# Substitutions in a minibinder against a bacterial aspartate kinase

Target, bacterial aspartate kinase (possibly a single domain): MNKIFEDIELRTDLVKVTMKSVPDKPGTASLIFSSLGEAGFNVETIAQTSTTREHCDIAFTVKADEIEKVLAHLKEKLTAIKAADILVDRNVAMISIFGKELAHTPGIAGKVFSILAKRGINIEMISASLTVLSCLVPKDRAEDAVRAIKTEIESI

Starting binder: GKTFEAMRLFAEPMEKDKDGKPFRRMFGLFVDEDGQLHEAHFRVQDGEAELESARPIDIDDAYDIHKENNDKVVSLAQNAPLVEKMKKLLS

Structure prediction before any mutation:
């Protein structure tokens, strides 16, 4: 019997940063993420969502212990961006599913979507590579999400 | 040479060279046109990459690398110009 996953990891050392109402023009996201990368911050982009024709919201995760340095960097180096607000959300967790069989299991992300949707658990981001599938969920739903995945992913 | 595609990219914390200028080591998982997996390590400074090492790996190695370095992942899309340079260095 081949198991779909071999381990599941829950990371709760992340926060979500949302830059509200930044200019929705070519280069804004590139400027933000290049600047953060050059400063050595590891970030994952969650979403870029247009709010008007001229503005969008940009959301990403950073390590919780880096949040003060990230906020200082944004204030000091990216003032020209003129975000209407910068929101920090600590209610995020990353679930990572590890398995050597993931690369040979088409539709696994859809299974995870279905499992969590049945429980009303929102997925803010999903990423996949060879032997790992990761998704970002609300922190206060993360243990329920992990239990649901463990219970149901192999039964399908 | 062979053609490569990037599967995952990881970054170590920022360091300083002998002149006090920032650089970082990065590494990634790549697949060549024959389906062979590779782990490759790079020194990155000022948007340029130097290949430090590369080795063929199997799926067990890839599993271990993903699991051990899940907190070091960086976006392939946000590093696309650098990834293209890395792919050329492997070719």
């Amino acid at each position: 019997m081949n198991k779909i996953f071999e381990d599941i990891e829950l990371r709760t050392d992340l926060v979500k940063v949302t830059m509200k109402s930044v200019p929705d023009k070519p280069g804004t996201a590139s400027l933000i993420f290049s600047s953060l990368g050059e400063a050595g911050f590891n970030v994952e982009t969650i979403a870029q969502t247009s709010t008007t024709r001229e503005h969008c919201d940009i959301a990403f995760t950073v390590k919780a212990d880096e949040i003060e340095k990230v906020l200082a960097h944004l204030k000091e180096k990216l003032t020209a961006i003129k975000a209407a607000d910068i929101l920090v959300d600590r209610n995020v967790a990353m679930i990572s599913i590890f398995g050597k069989e993931l690369a040979h299991t088409p539709g696994i992300a859809g299974k995870v979507f279905s499992i969590l949707a049945k429980r009303g658990i929102n997925i803010e981001m999903i990423s996949a590579s060879l032997t790992v599938l990761s998704c970002l969920v609300p922190k206060d739903r993360a243990e329920d999400a992990v239990r649901a995945i463990k219970t149901e992913i192999e039964s399908i | 040479g062979k053609t490569f595609e990037a599967m995952r990219l990881f970054a170590e914390p920022m360091e300083k060279d002998k002149d006090g200028k920032p650089f970082r080591r990065m590494f990634g998982l790549f697949v060549d046109e024959d389906g062979q997996l590779h782990e490759a390590h790079f020194r990155v400074q000022d948007g340029e990459a130097e290949l430090e090492s590369a080795r063929p790996i199997d799926i067990d190695d890839a599993y271990d690398i993903h699991k051990e370095n899940n907190d070091k992942v960086v976006s392939l899309a946000q590093n696309a110009p650098l990834v293209e340079k890395m792919k050329k260095l492997l070719s």

No experimental data stand behind the structures or binding outcomes described here; all are predictions.

## The binder's first strand and helix

With M7F, the binder was predicted to bind the target far less avidly. In the first strand, Met7 had rested against target Leu130 and made a backbone hydrogen bond to target Ser129. The variant could not be placed reliably on the target, perhaps because a rigid aromatic ring did not fit where flexible methionine had. The starting design remained the baseline.

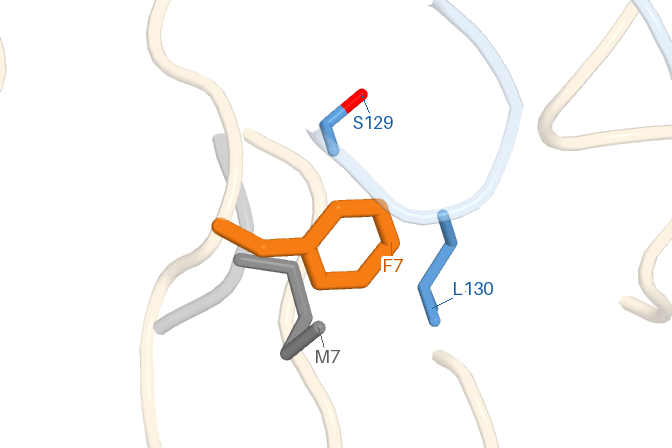
M7F beside target Ser129 and Leu130, with the old side chain in gray, the new one in orange and target residues in blue. Only one of the repeated predictions is pictured each time, with dashes for its possible hydrogen bonds; only those that persist from model to model count as bonds in the text.

The affinity of the Y63H and V73A variant was estimated to be far below the baseline's. Tyr63, on the binder's helix, had lain against target Glu6, Phe98, Gly99, Lys100 and Thr131, whereas Val73, in the following loop, only grazed target Asn42 and Glu44. No dependable binding mode emerged, and the pair was dropped. Shrinking the well-surrounded ring was a plausible cause, but this step did not separate the two substitutions.

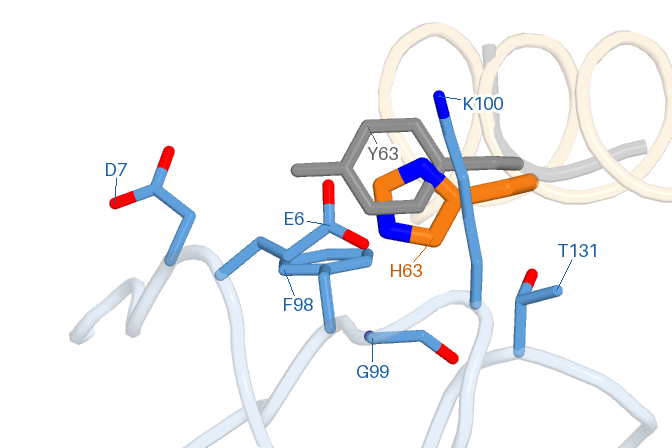
Y63H laid onto the earlier design's pose, near target Glu6, Phe98, Gly99, Lys100 and Thr131.

Against the baseline, H66Q likely won on binding. His66, on the helix, had contacted target Phe98, Ser129 and Val132 and hydrogen-bonded to Ser129 and Thr131. Gln66 kept a bond to Thr131, bonded to the backbone of both Ser129 and Thr131, and touched Leu130, which binder Leu29 now also reached. A polar group slimmer than the histidine ring may have sat more easily against this target loop. H66Q was carried into the new baseline.

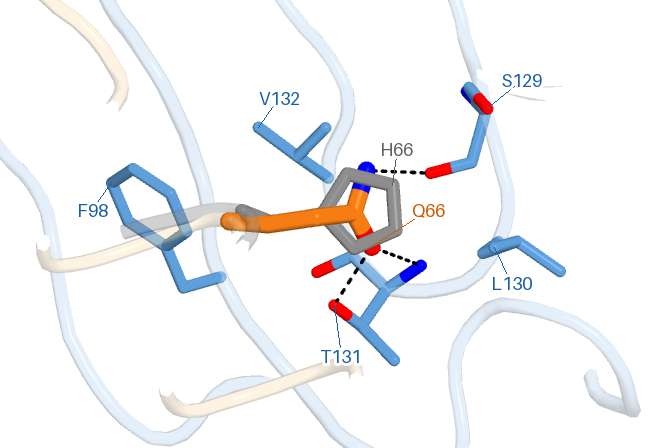
H66Q among target Phe98, Ser129, Leu130, Thr131 and Val132.

For K67E, the computed verdict was a large loss. Lys67, the next helix residue, had lain against target Asp7 and Phe98 and formed salt bridges with Asp7 and Glu9. The variant's position on the target was uncertain, and it was discarded. Reversing the charge probably turned attraction to this acidic patch into repulsion.

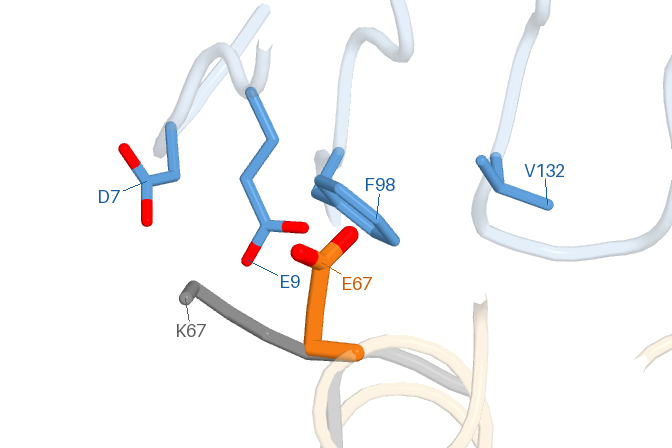
K67E laid onto the earlier design's pose, near target Asp7, Glu9 and Phe98.

## The loop after the helix

With S75V, the binder was expected to hold the target less tightly. Ser75 had formed a backbone-to-backbone hydrogen bond with target Val43 and touched Val43 and Ile46. Val75 lost these interactions and met target Glu44 instead. Its branched side chain may have kept the loop from approaching the target strand closely enough to pair with it. Serine was retained.

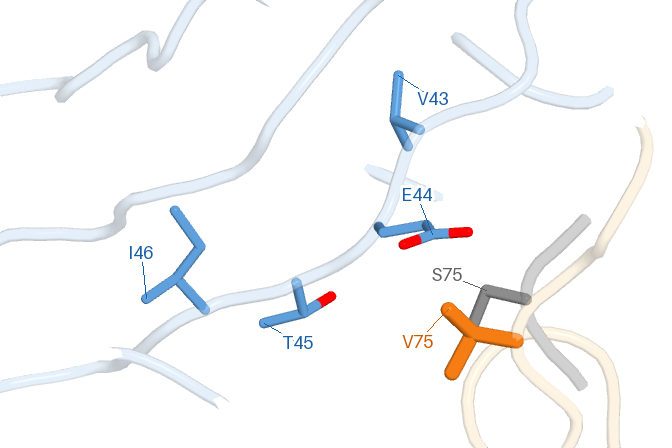
S75V alongside target Val43, Glu44, Thr45 and Ile46.

## Around the target's Ser129–Thr131 segment

The A62K variant's predicted affinity was much lower than the baseline's. Ala62, on the helix, had only brushed target Leu130 and Thr131, yet with lysine there no credible complex was obtained. The position may have offered too little room for a long side chain, or no partner for its charge. Alanine stayed.

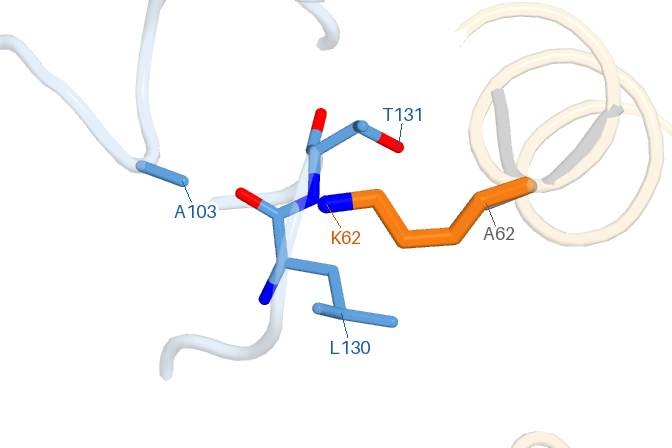
A62K laid onto the earlier design's pose, near target Ala103, Leu130 and Thr131.

M7F combined with N70R likely lost to the baseline on binding, and by a wide margin. Besides replacing Met7 next to target Leu130, this step removed helix residue Asn70, which had hydrogen-bonded to target Ser96, made a backbone hydrogen bond with Arg11 and contacted Phe98. The variant had no well-defined placement and was set aside. Because M7F alone had fared similarly in the starting design, the result revealed little about arginine at position 70.

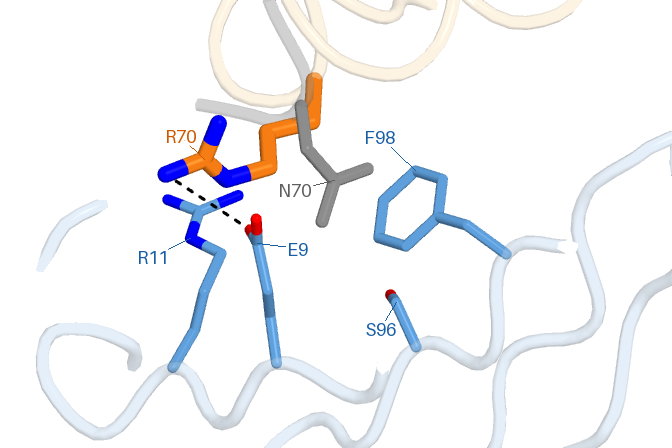
N70R near target Glu9, Arg11, Ser96 and Phe98.

The modelled verdict on L29F was a loss. Leu29, in the binder's third strand, had touched target Leu130, but Phe29 made no lasting contact with the target. Binder Met7 lost its bond to Ser129, and Gln66 gave up Leu130 and the Ser129 backbone for Phe98 and Val132. Binder Ile59 also gained contact with target Lys100. The larger ring appeared to have shifted the fit around the target loop, and it was not adopted.

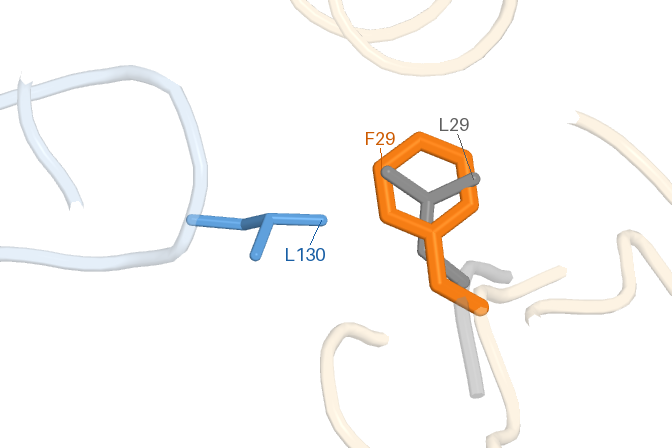
L29F near target Leu130.

With M7A and I59F, the binder was predicted to bind much as before. Ala7 preserved both the backbone bond to target Ser129 and the contact with Leu130, suggesting that these did not require a long side chain. On the helix, Ile59 had touched target Thr131, and Phe59 extended to Ala103 and Leu130 as well. The substitutions may each have been neutral or may have offset one another. The baseline was unchanged.

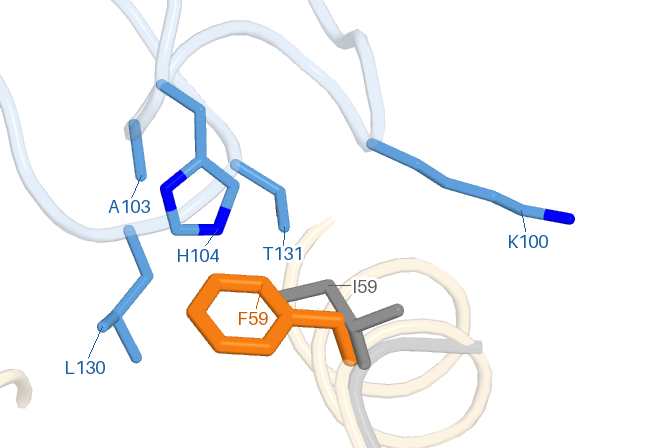
I59F near target Ala103, Leu130 and Thr131.

The R8K variant's affinity was estimated to be lower than the baseline's. Arg8, in the first strand, had rested against target Ser129, and Lys8 did the same while keeping the positive charge. The contacts did not explain the difference, and arginine was kept.

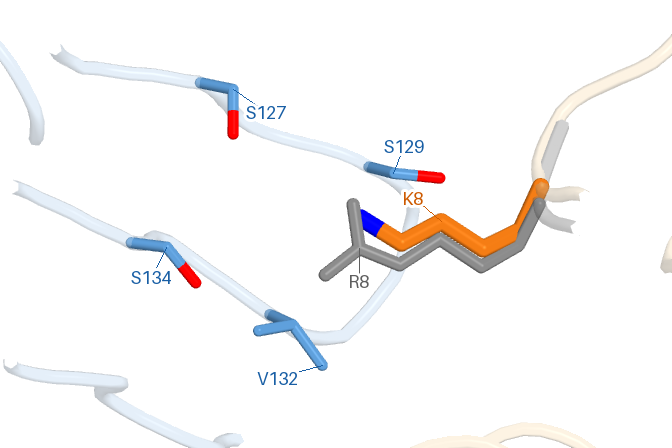
R8K near target Ser127, Ser129, Val132 and Ser134.

Against the baseline, Q66D likely tied on binding. Asp66 still hydrogen-bonded to target Thr131 and now touched Phe98, but lacked glutamine's Leu130 contact and its bonds to the target backbone. Binder Met7 lost its bond to Ser129, Leu29 its contact with Leu130, and Gln78 its bond to the Phe41 backbone, while Arg24 reached target Gly40. The tie suggested that glutamine's advantage over histidine owed more to removing the ring than to those particular bonds. Gln66 remained in the baseline.

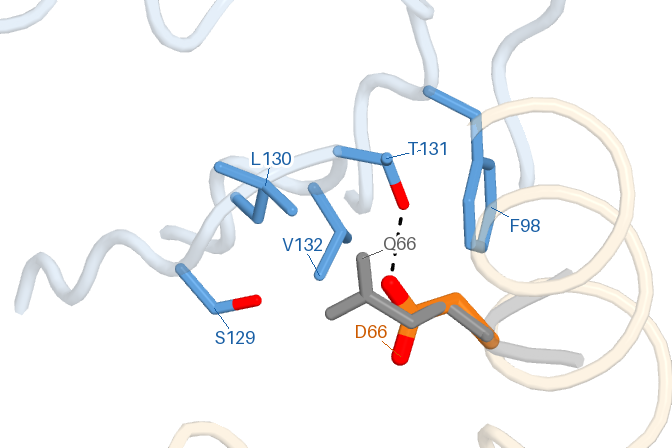
Q66D among target Phe98, Ser129, Leu130, Thr131 and Val132.

## The helix face opposite target Phe98

For Y63D, the calculation returned a large loss. Tyr63 had spread across target Glu6, Phe98, Gly99, Lys100 and Thr131, and without it the binder found no convincing position. Aspartate offered little surface to replace the ring and would have brought a negative charge close to Glu6, either of which could account for the result. It was not carried forward.

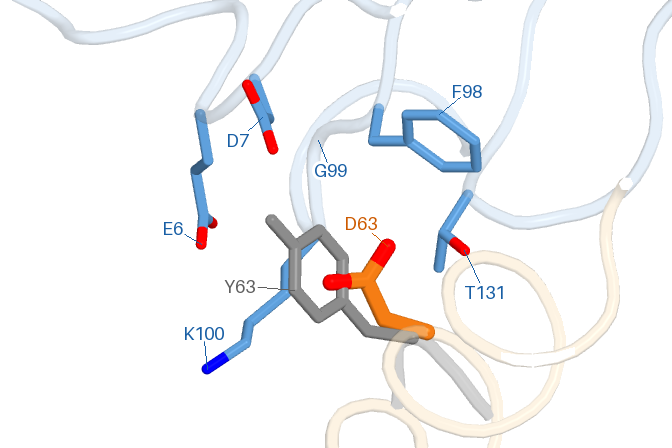
Y63D laid onto the earlier design's pose, near target Glu6, Phe98, Gly99, Lys100 and Thr131.

With R8G and N70F, the binder was expected to bind far more weakly. Glycine removed the side chain that had met target Ser129 and may have loosened the first strand. Phenylalanine placed a bulky ring where Asn70 had hydrogen-bonded to target Ser96 beside Phe98. The complex could not be modelled with confidence, and neither substitution could be singled out. Both were dropped.

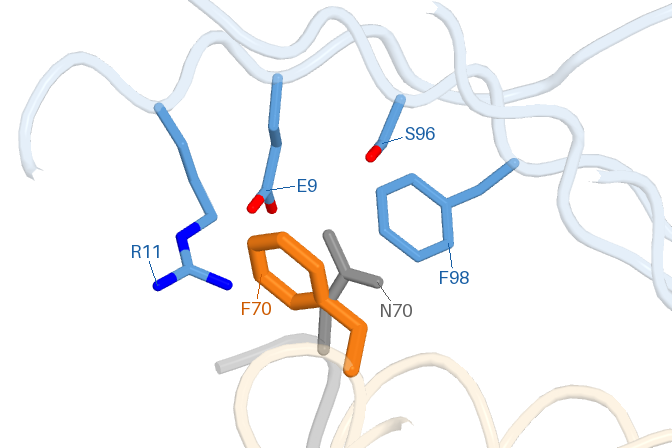
N70F near target Glu9, Arg11, Ser96 and Phe98.

The affinity of the variant carrying Y63H by itself was estimated to fall below the baseline's. His63 kept the contacts with target Phe98, Gly99, Lys100 and Thr131 and added hydrogen bonds to Glu6 and Thr131. Binder Gln66 also reached target Val132, and Gln78 bonded to Thr45. However, binder Asp60 no longer lay against Lys100, and binder Asn70 and Asp71 lost their backbone bonds with target Arg11 and Lys63, respectively. The new polar interactions apparently did not compensate for a smaller, less hydrophobic ring, and tyrosine stayed. The decline was milder than with V73A present, although that earlier variant had also carried His66.

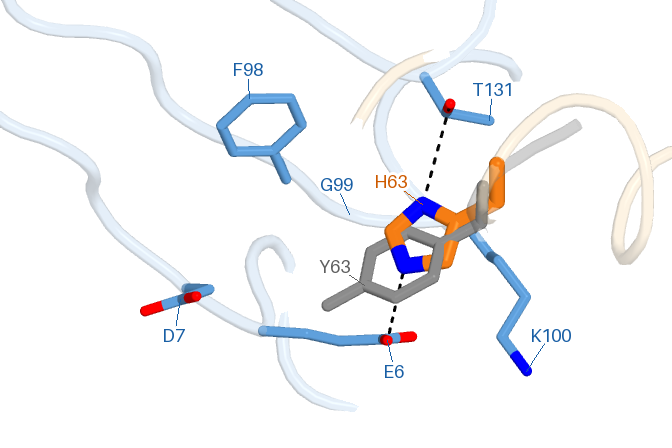
Y63H among target Glu6, Phe98, Gly99, Lys100 and Thr131.

Y63F together with Q78Y likely matched the baseline on binding. Phe63 reproduced all of tyrosine's contacts, consistent with the ring mattering more than its hydroxyl. In the loop after the helix, Gln78 had touched target Phe33 and Val43 and hydrogen-bonded to the backbone of Phe41 and Val43. Tyr78 exchanged those bonds for contact with target Ala29 while keeping Phe33. Binder Arg24 gained target Gly40, and binder Asp71 lost its bond to target Lys63. Opposing effects could not be excluded, and neither substitution was adopted.

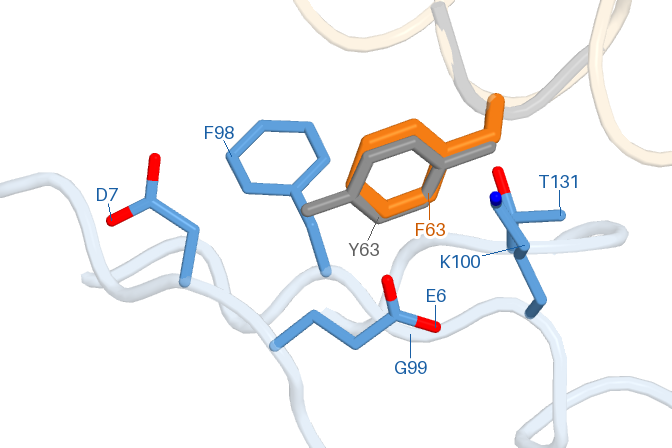
Y63F among target Glu6, Phe98, Gly99, Lys100 and Thr131.

The predicted verdict on N70Q was neutral. Gln70 retained the backbone bond with target Arg11 and the Phe98 contact but lost the bond to Ser96. Binder Gln66 moved from Leu130 and the Thr131 backbone toward Val132, Gln78 gained a bond to target Thr45, and Asp71 lost its bond to target Lys63. The site seemed to accept a slightly longer amide, so the Ser96 bond was probably dispensable. The baseline kept Asn70.

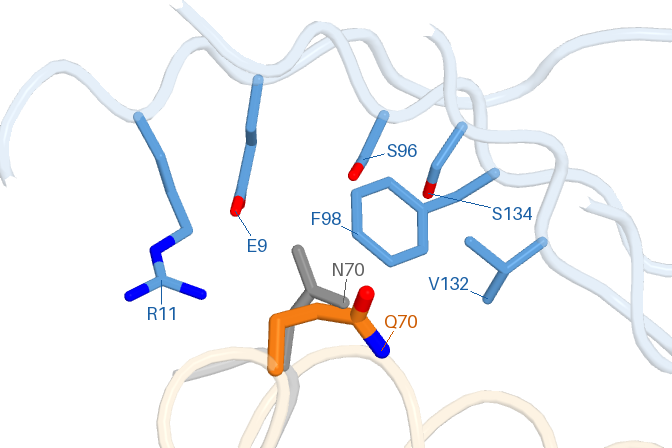
N70Q near target Glu9, Arg11, Ser96 and Phe98.

## The first strand opposite target Ser129

With E5R and M7K, the binder was predicted to bind the target more avidly, and the pair entered the baseline. Neither Glu5 nor Arg5 made sustained contact with the target. Lys7 kept methionine's backbone bond to target Ser129 and its contact with Leu130, as might be expected of another flexible, unbranched side chain. The contacts therefore did not explain the gain. Both substitutions made the strand more positive, which may have helped at longer range, but neither was tested alone.

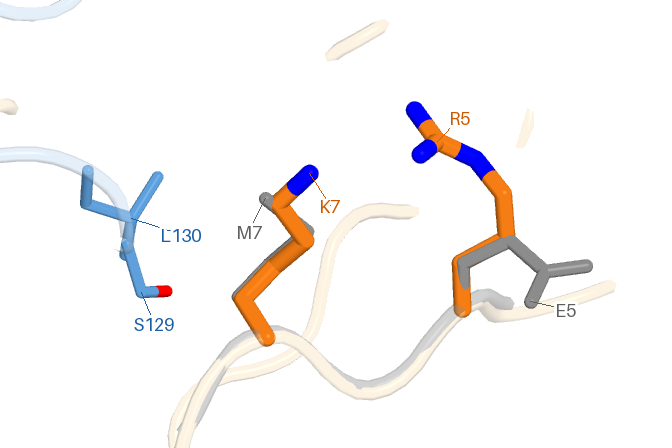
M7K and E5R, with target Ser129 and Leu130.

The R8Q variant's affinity was estimated to be higher than that of this new baseline. Arg8 had rested against target Ser129, whereas Gln8 only skimmed Ser129 and Val132, so added contact was not the reason. A shorter, neutral side chain may have been easier to accommodate, particularly beside the newly introduced Arg5 and Lys7, but the structures left the cause open. R8Q was retained.

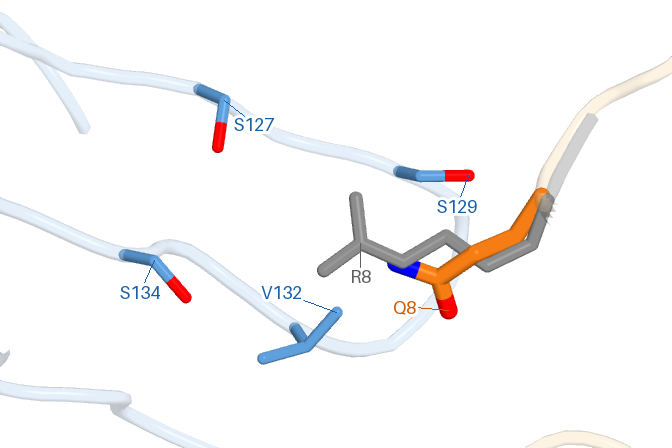
R8Q near target Ser127, Ser129, Val132 and Ser134.

## The complete interface

The best design carried E5R, M7K, R8Q and H66Q. It was predicted to bind far better than the starting design, and its interface was modelled with confidence.

Final binder: GKTFRAKQLFAEPMEKDKDGKPFRRMFGLFVDEDGQLHEAHFRVQDGEAELESARPIDIDDAYDIQKENNDKVVSLAQNAPLVEKMKKLLS

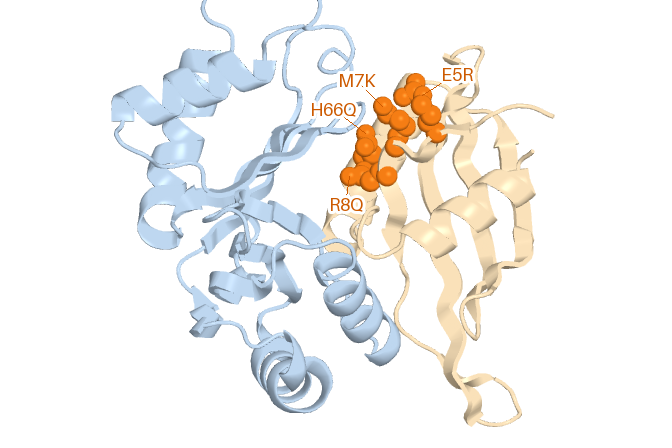
The whole final complex, with the target in pale blue, the binder in pale orange and the side chains that differ from the start as orange spheres.

## What the predictions favored against this target

The binder's helix carried the core of the predicted interface. Position 63 favored a large aromatic ring across target Phe98–Lys100 and Thr131: tyrosine, or apparently phenylalanine, rather than histidine or aspartate. Position 66 favored a slim polar side chain able to bond to target Thr131, with glutamine and aspartate performing alike. Position 67 favored lysine facing the target's Asp7 and Glu9, position 70 accepted either amide, and position 62 favored alanine over lysine. Binder Asp60 formed a salt bridge with target Lys100, though it was never varied.

Around target Ser129 and Leu130, the predictions favored leucine at binder position 29 and a non-aromatic residue at position 7. The best first strand combined Arg5, Lys7 and a neutral Gln8. At the other edge of the interface, binder Ser75 and Gln78 bonded to the target backbone at Val43, and serine was preferred to valine at position 75.

The substitutions to avoid were phenylalanine at binder position 7 or 29, lysine at 8 or 62, a smaller polar residue at 63, charge reversal at 67 and valine at 75. Arginine or phenylalanine at 70, glycine at 8 and alanine at 73 appeared only in unfavorable pairs, so their individual effects remained unresolved.